# A minibinder on the loops of an archaeal phosphoesterase

The binder covers a surface built mostly from loops on its target, a phosphoesterase from Archaea (the sequence may represent one domain). Histidines and acidic residues lie within this patch, with exposed nonpolar side chains around them. All structures and binding outcomes here are computational estimates, and none has been measured.

Target sequence: MLVGIISDTHDNLDSAKKAAEIFRERDIKIIFHLGDFIAPFTLKAFEGFELYGVFGNNDGEKFLIKKIAEEFGFKIDFAPFEVELEGKSFLLLHGFGSIERTLKIVNSFAASQNYDFVLYGHTHKRDLRKKGKTMIINPGEACGYLTGKRSIAILNIENKSAEFVEF

Starting binder, 81 residues: NKEEALEALVDFYRENIGKMSPKEFIEDFIKLIKKYGVDLDEKLYELVEEILEFEKDVDDFGYAESAQLKFIGEVRKRVNQ

Co-folded model of the target and the binder:
């Protein structure tokens, strides 16, 4: 089964729509959003998906985000957010302050060996690593504002392989 | 060269994420981009105003950060010209 991984969409509705189109073309039904939705209106681009997400550092309108999420059947919560899917355990994080602090926390959760996947955002930098059984993934920035490269990840949960897609 | 300039812009943001407010960032970043021959034009000035306006309300801080990122993106385009 393929799942989609996206983060840091901010107010870029075009990026959200194009990412959703790529996920649909790959017959992906389930996506993880690692936060910084910022503009709640970007959530509607993902209508029809089963979505699990975490709030980002600067998601100020959390009540409105949760309300819109309810309308589309999305599950968005505060990090850390644990999700079990097809017998695999996922930990959803966004990030915490500096890049150094974020990686320290992410690496500590991966080192625990309690999860098959640790997913995070915040840094606007792609990351794909393994630590024991745990696969660590940051899809990069969907908005593309920092680097000029809009990025998502597609994960095969059965064989623990992932690819980045720039769009 | 252009590649080094582009890396410096991204590195400045990454080195300061979680350590500077958008206002503090933009004041220092403007000094950095002058080094690369980028002056404030109308679009860049508009983004500075957005950063300063959105930072006034804690509920809008995410929009201030988005404007900060867009500012970096607009500078990157000018460096690439």

The binder faces the target with helix 1, the loop after it, and helix 4. Its V10, Y13, L69 and I72 gather around target L146, while its R14 and I17 reach target I99. Along helix 4, Y63 rests on target I38, S66 hydrogen bonds to target H10, and K70 forms a salt bridge with target D11.

Each step makes one binder mutation in the parent sequence, meaning the best design so far, and is judged against that parent.

## The target loops around L146 and I99

Step 1 is R76->K. The arginine, on helix 4, hydrogen bonds to the backbone of target Y145 and L146 and lies against T147. Predicted binding is reduced, so arginine stays. Lysine still finds the target backbone, at L146 and T147, but loses the packing on T147. Positive charge alone seems insufficient: arginine's flat guanidinium group offers more hydrogen bond donors and a broader surface.

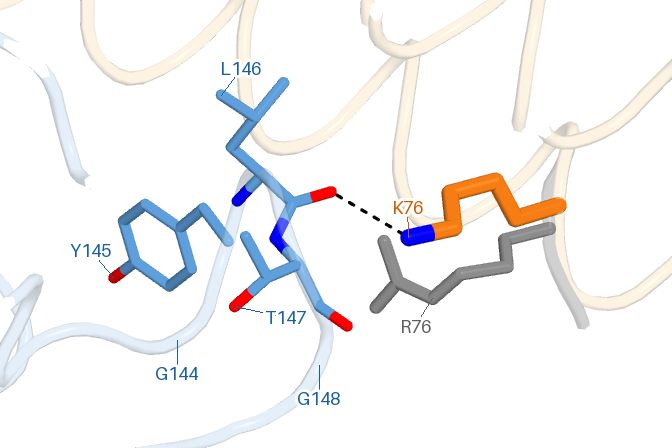
R76->K beside target Y145, L146 and T147, with the old side chain in gray, the new one in orange and target residues in blue. Only one of the repeated predictions is pictured each time, with dashes for its possible hydrogen bonds; the text goes by what most predictions agree on, which may be fewer bonds.

Step 2 makes Y13->F on helix 1, where the tyrosine ring sits against target L146. The design ranks better and becomes the parent sequence. Phenylalanine touches the same leucine, so the contacts do not explain the gain. Possibly a ring without a hydroxyl is easier to bury in these nonpolar surroundings.

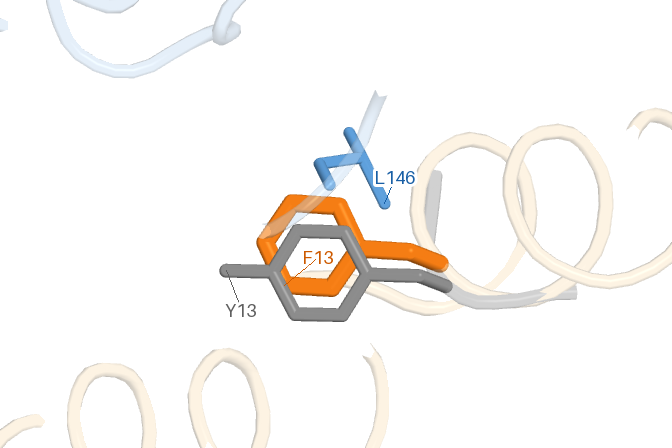
Y13->F next to target L146.

In step 3, I17->A shortens a loop residue that presses on target I99 and H122. By the model, this variant is less likely to bind, and it is set aside. Alanine only grazes target G97, S98 and I99, probably because a methyl group cannot fill the space the isoleucine occupies.

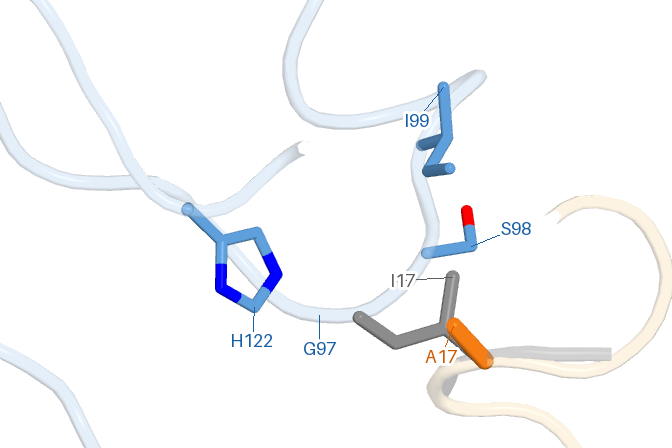
I17->A with target G97, S98, I99 and H122.

Step 4 tests R14->M. This helix 1 arginine lies along target I99 and K125 and hydrogen bonds to the backbone of H124, although its charge is close to the like charge of K125. The modelled interaction gets weaker, and R14 is retained. Methionine preserves the packing on both side chains but cannot donate the hydrogen bond, which appears to be worth more than relief from the repulsion.

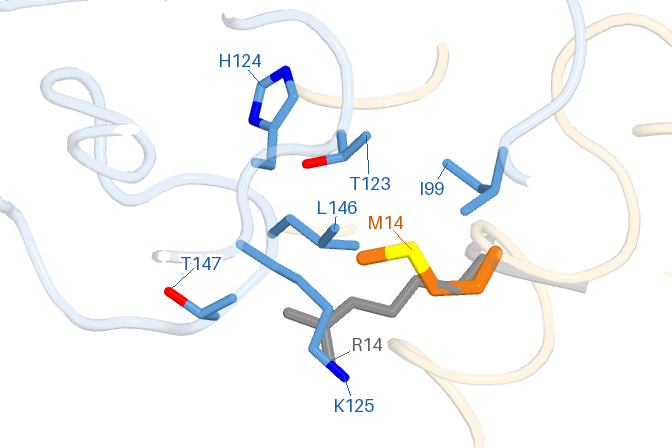
R14->M among target I99, H124 and K125.

## The polar patch at target H10 and N58, and its flanks

Step 5 is S66->T on helix 4. The serine hydrogen bonds to target H10, touches I38 and N58, and bonds to N58 through its own backbone. The mutation is predicted to be advantageous and joins F13 in the parent sequence. Threonine keeps those hydrogen bonds, adds a side-chain bond to N58 and now packs on H10 instead. Its extra methyl may supply contact surface while holding the hydroxyl in a useful orientation.

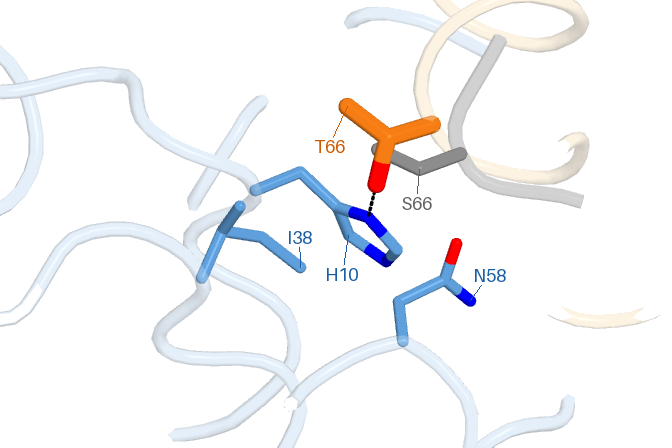
S66->T with target H10, I38 and N58.

Step 6, I17->K, puts a long, charged side chain in place of the isoleucine that contacts target I99 and H122. It ranks worse and is not kept. Lysine reaches H122 but loses I99, and binder R14 and K19 rearrange their contacts. Taken with the alanine result, this suggests that the position needs nonpolar bulk against target I99.

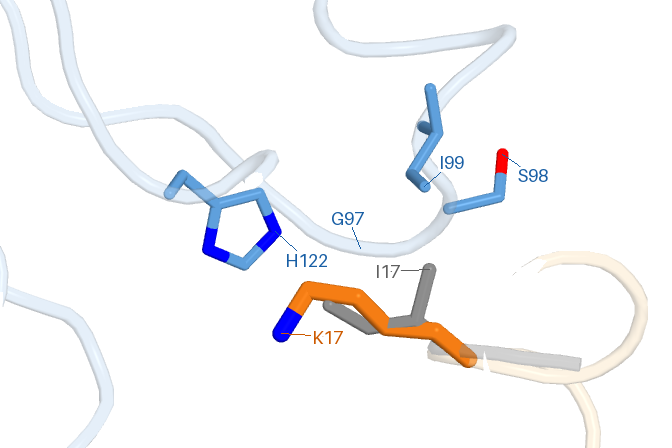
I17->K near target I99 and H122.

Step 7 introduces E65->Q. The helix 4 glutamate hydrogen bonds to target N57 and N58, and also meets N58 through packing and a backbone bond, while sitting near the like-charged D36. Predicted binding falls, so the parent stands. Glutamine stays against N58 but makes none of the hydrogen bonds, and binder K19 loses its salt bridge to target E100. The carboxylate's value as an acceptor seems to outweigh its unfavorable neighbor.

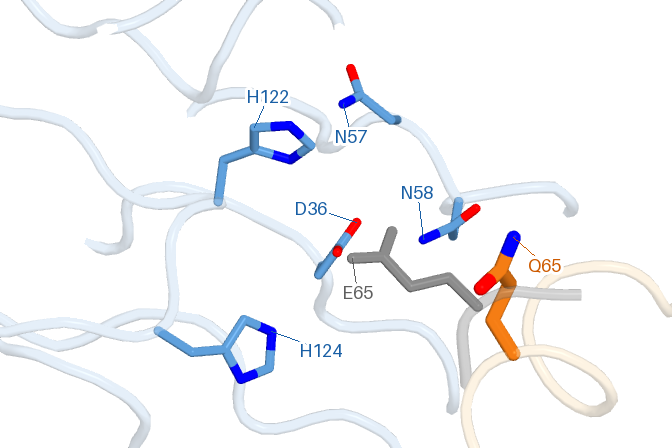
E65->Q with target D36, N57 and N58.

In step 8 the mutation is R76->F. In the current parent, this arginine lies against target L146 and T147 and hydrogen bonds to their backbone. The modelled interaction gets much weaker, and the variant is dropped. Phenylalanine barely reaches L146 and the binder shifts on the target, with binder V10 leaving L146 and binder R14 losing I99 and H124. The arginine may help fix the whole pose, using bonds that a phenyl ring cannot make.

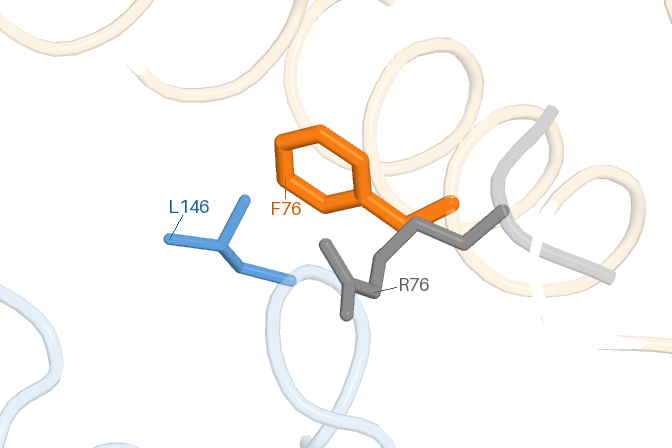
R76->F near target L146, with the old binder laid onto the new pose.

Step 9, E65->S, places a short hydroxyl side chain where glutamate bonds to target N57 and N58. This design is far less likely to bind, by the model, and E65 remains. Serine only brushes N58, and a new backbone bond from binder A64 to that asparagine does not make up the loss. Glutamine at least keeps the packing, so both reach and acceptor chemistry probably matter here.

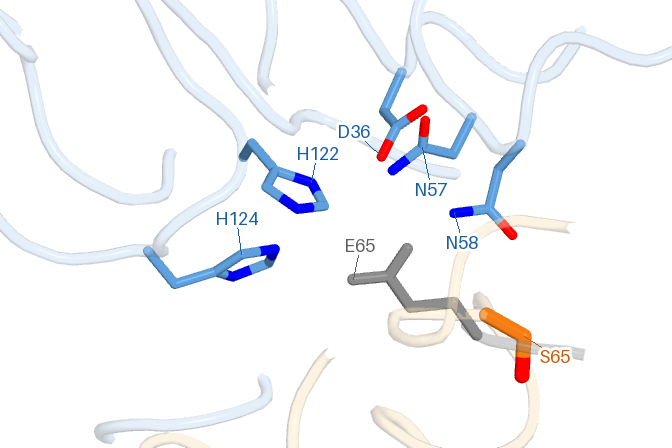
E65->S facing target D36, N57 and N58.

Step 10 tries R76->V, exchanging the arginine that bonds to the backbone of target L146 and T147 for a short, branched residue. It ranks far worse and is discarded. Valine has no lasting contact with the target, and the binder's K19 salt bridge to target E100 also disappears. The side chain appears too short to span the gap, and it has no donor for the backbone carbonyls.

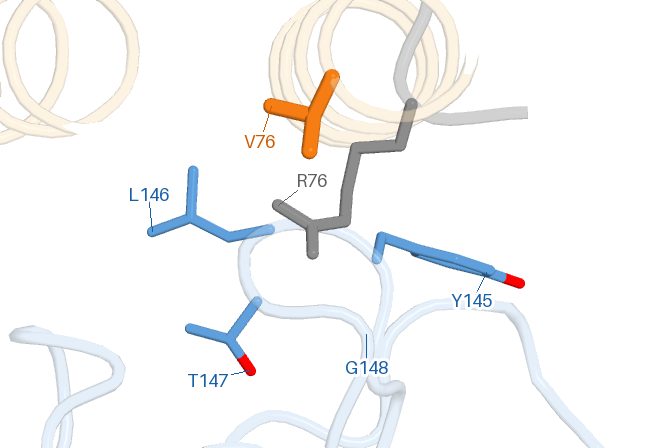
R76->V opposite target Y145, L146, T147 and G148.

Step 11 is T66->V, at the threonine that hydrogen bonds to target H10 and N58. Predicted binding is sharply reduced, so threonine stays. Valine sits against target H10 and I38 without those bonds, and neighboring binder E65 loses its backbone bond to N58. Because valine has nearly the shape of threonine, the comparison points to the hydroxyl as the important feature.

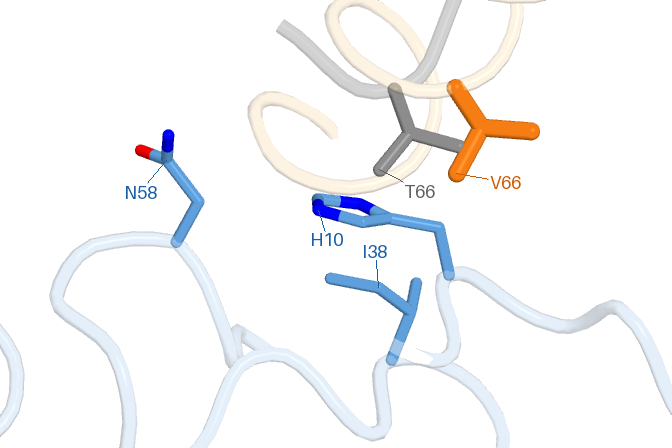
T66->V with target H10, I38 and N58.

## Target Y145 and L146, and the edge at G97

Step 12 makes R76->L, again replacing the side chain that holds the backbone of target L146 and T147. The mutation is predicted to be severely damaging and is not carried forward. Leucine makes only a glancing contact with L146. All three nonpolar replacements fare far worse than their parent, whereas lysine, which keeps backbone bonds, brings a more moderate loss against its own. This edge apparently calls for a long hydrogen bond donor.

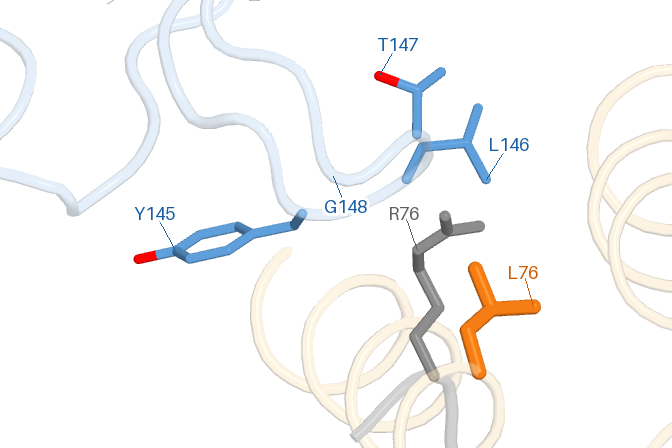
R76->L beside target Y145, L146 and T147.

In step 13, I72->Q changes a helix 4 residue that rests on target L146. The design ranks much worse, leaving the parent sequence as it is. Glutamine still touches L146, but binder V10 no longer does, and binder R14 loses its bond to the backbone of target H124. A polar amide probably unsettles the nonpolar cluster that helices 1 and 4 form around the leucine.

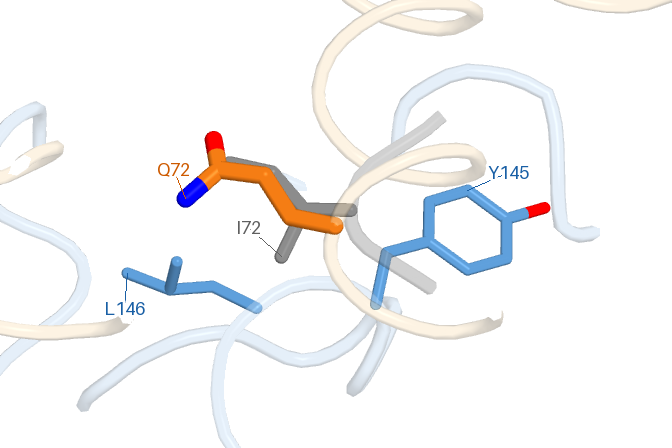
I72->Q with target Y145 and L146.

Step 14 tests L69->S. This helix 4 leucine is centrally placed, touching target H10, H124, Y145 and L146. The modelled interaction weakens greatly, and leucine is kept. Serine retains Y145 and L146 but misses both histidines, while binder I17 comes away from target I99. A small polar residue likely leaves a poorly filled hollow in the middle of the interface.

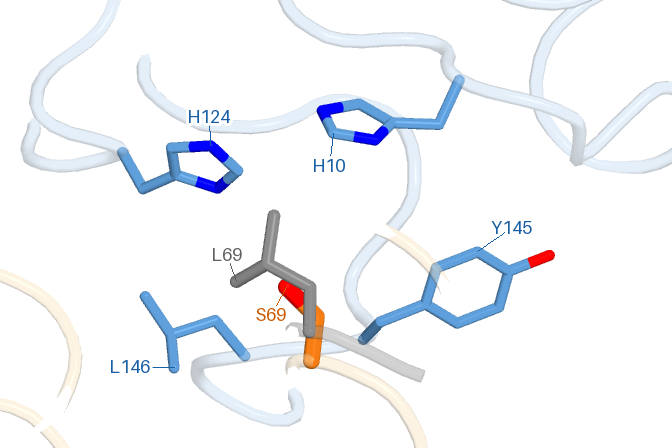
L69->S among target H10, H124, Y145 and L146.

Step 15, G73->F, adds an aromatic ring at a helix 4 glycine that scarcely contacts target Y145. Predicted binding is reduced, and the mutation is not adopted. The ring does pack on Y145, but binder Y63 loses target N58 and G60, and binder E65 loses its backbone bond to N58. Its bulk may nudge the helix enough to disturb contacts a few turns away.

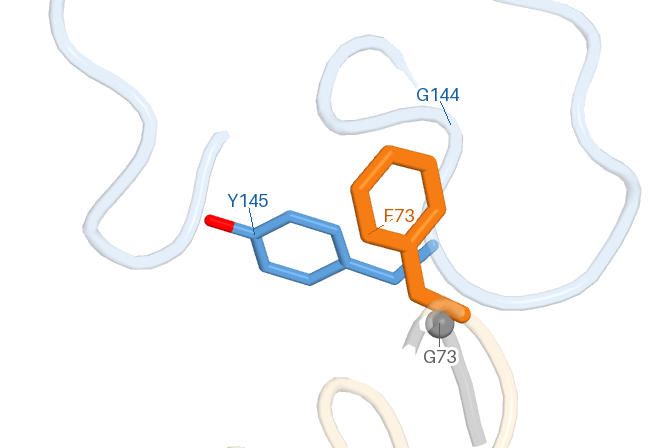
G73->F next to target G144 and Y145.

Step 16 is V10->A on helix 1, where valine lies against target L146 and T147. The model makes this variant much less likely to bind, so V10 stays. Alanine keeps L146 but not T147, and new contacts from binder R14 to target T123 and L146 do not compensate. Removing two methyl groups probably loosens the fit around this loop.

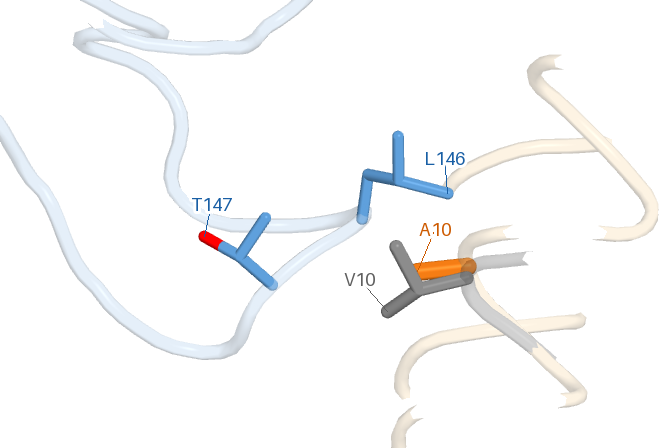
V10->A with target L146 and T147.

Step 17 introduces G18->H in the binder loop, at a glycine that lightly touches target G97 and S98. It ranks far worse and is left behind. Histidine settles against target G97 and H122, but binder I17 loses both I99 and H122, and the salt bridge from binder K19 to target E100 breaks. The new ring seems to displace its neighbors, and the loop may also rely on backbone angles that suit glycine.

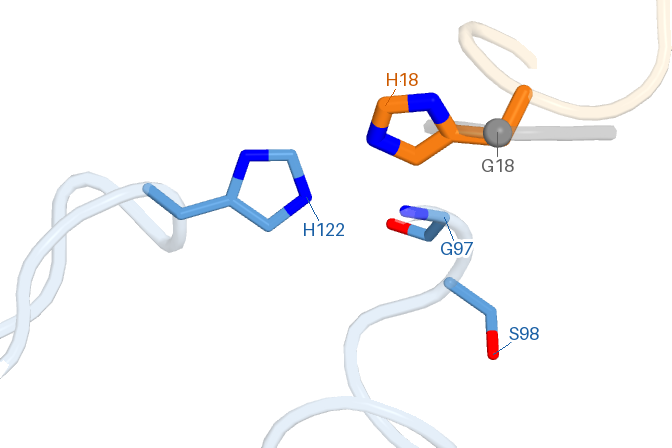
G18->H near target G97, S98 and H122.

Step 18 makes G73->A, adding a methyl group at the glycine that just grazes target Y145. Predicted binding is improved, and this becomes the parent sequence. Alanine packs on Y145, binder R76 bonds to that tyrosine's backbone, and binder R14 gains a bond to the backbone of target T123, though it leaves K125 and binder Y63 leaves N58. Since phenylalanine also reaches Y145, the difference is probably size: a methyl fits without crowding. Alanine also favors a helix more than glycine does.

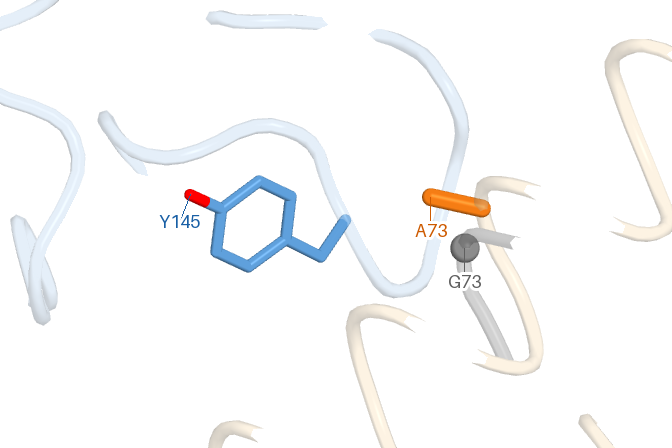
G73->A beside target Y145.

## The interface as a whole

The best design combines Y13->F, S66->T and G73->A. It ranks far better than the starting binder, and its interface is predicted with confidence.

Final binder sequence: NKEEALEALVDFFRENIGKMSPKEFIEDFIKLIKKYGVDLDEKLYELVEEILEFEKDVDDFGYAETAQLKFIAEVRKRVNQ

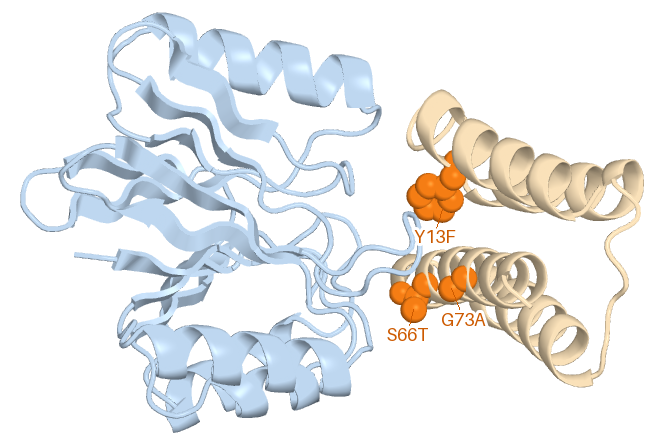
The final complex, with the target in pale blue, the binder in pale orange and the side chains that differ from the start as orange spheres.

The predictions favor a close nonpolar fit around target Y145 and L146. On the binder, that means valine at 10, phenylalanine at 13, leucine at 69, isoleucine at 72 and a small alanine at 73. At target I99, they favor isoleucine at binder position 17, followed by a glycine at 18.

Around these contacts, the model prefers specific hydrogen bonding groups: arginine at binder 76 for the backbone of target Y145 to T147, arginine at 14 for the backbone of T123 and H124, threonine at 66 for H10, and glutamate at 65 for N58. Binder Y63 on target I38 and the salt bridge from binder K70 to target D11 are also present in the final model, but no mutation tests them.

The computed results argue against shrinking the nonpolar side chains or making them polar, placing large rings at binder 18 or 73, and swapping hydrogen bonding residues for purely nonpolar ones. They also discourage neutralizing binder R14 or E65 merely because a like charge is nearby, since the hydrogen bonds these residues make appear to matter more.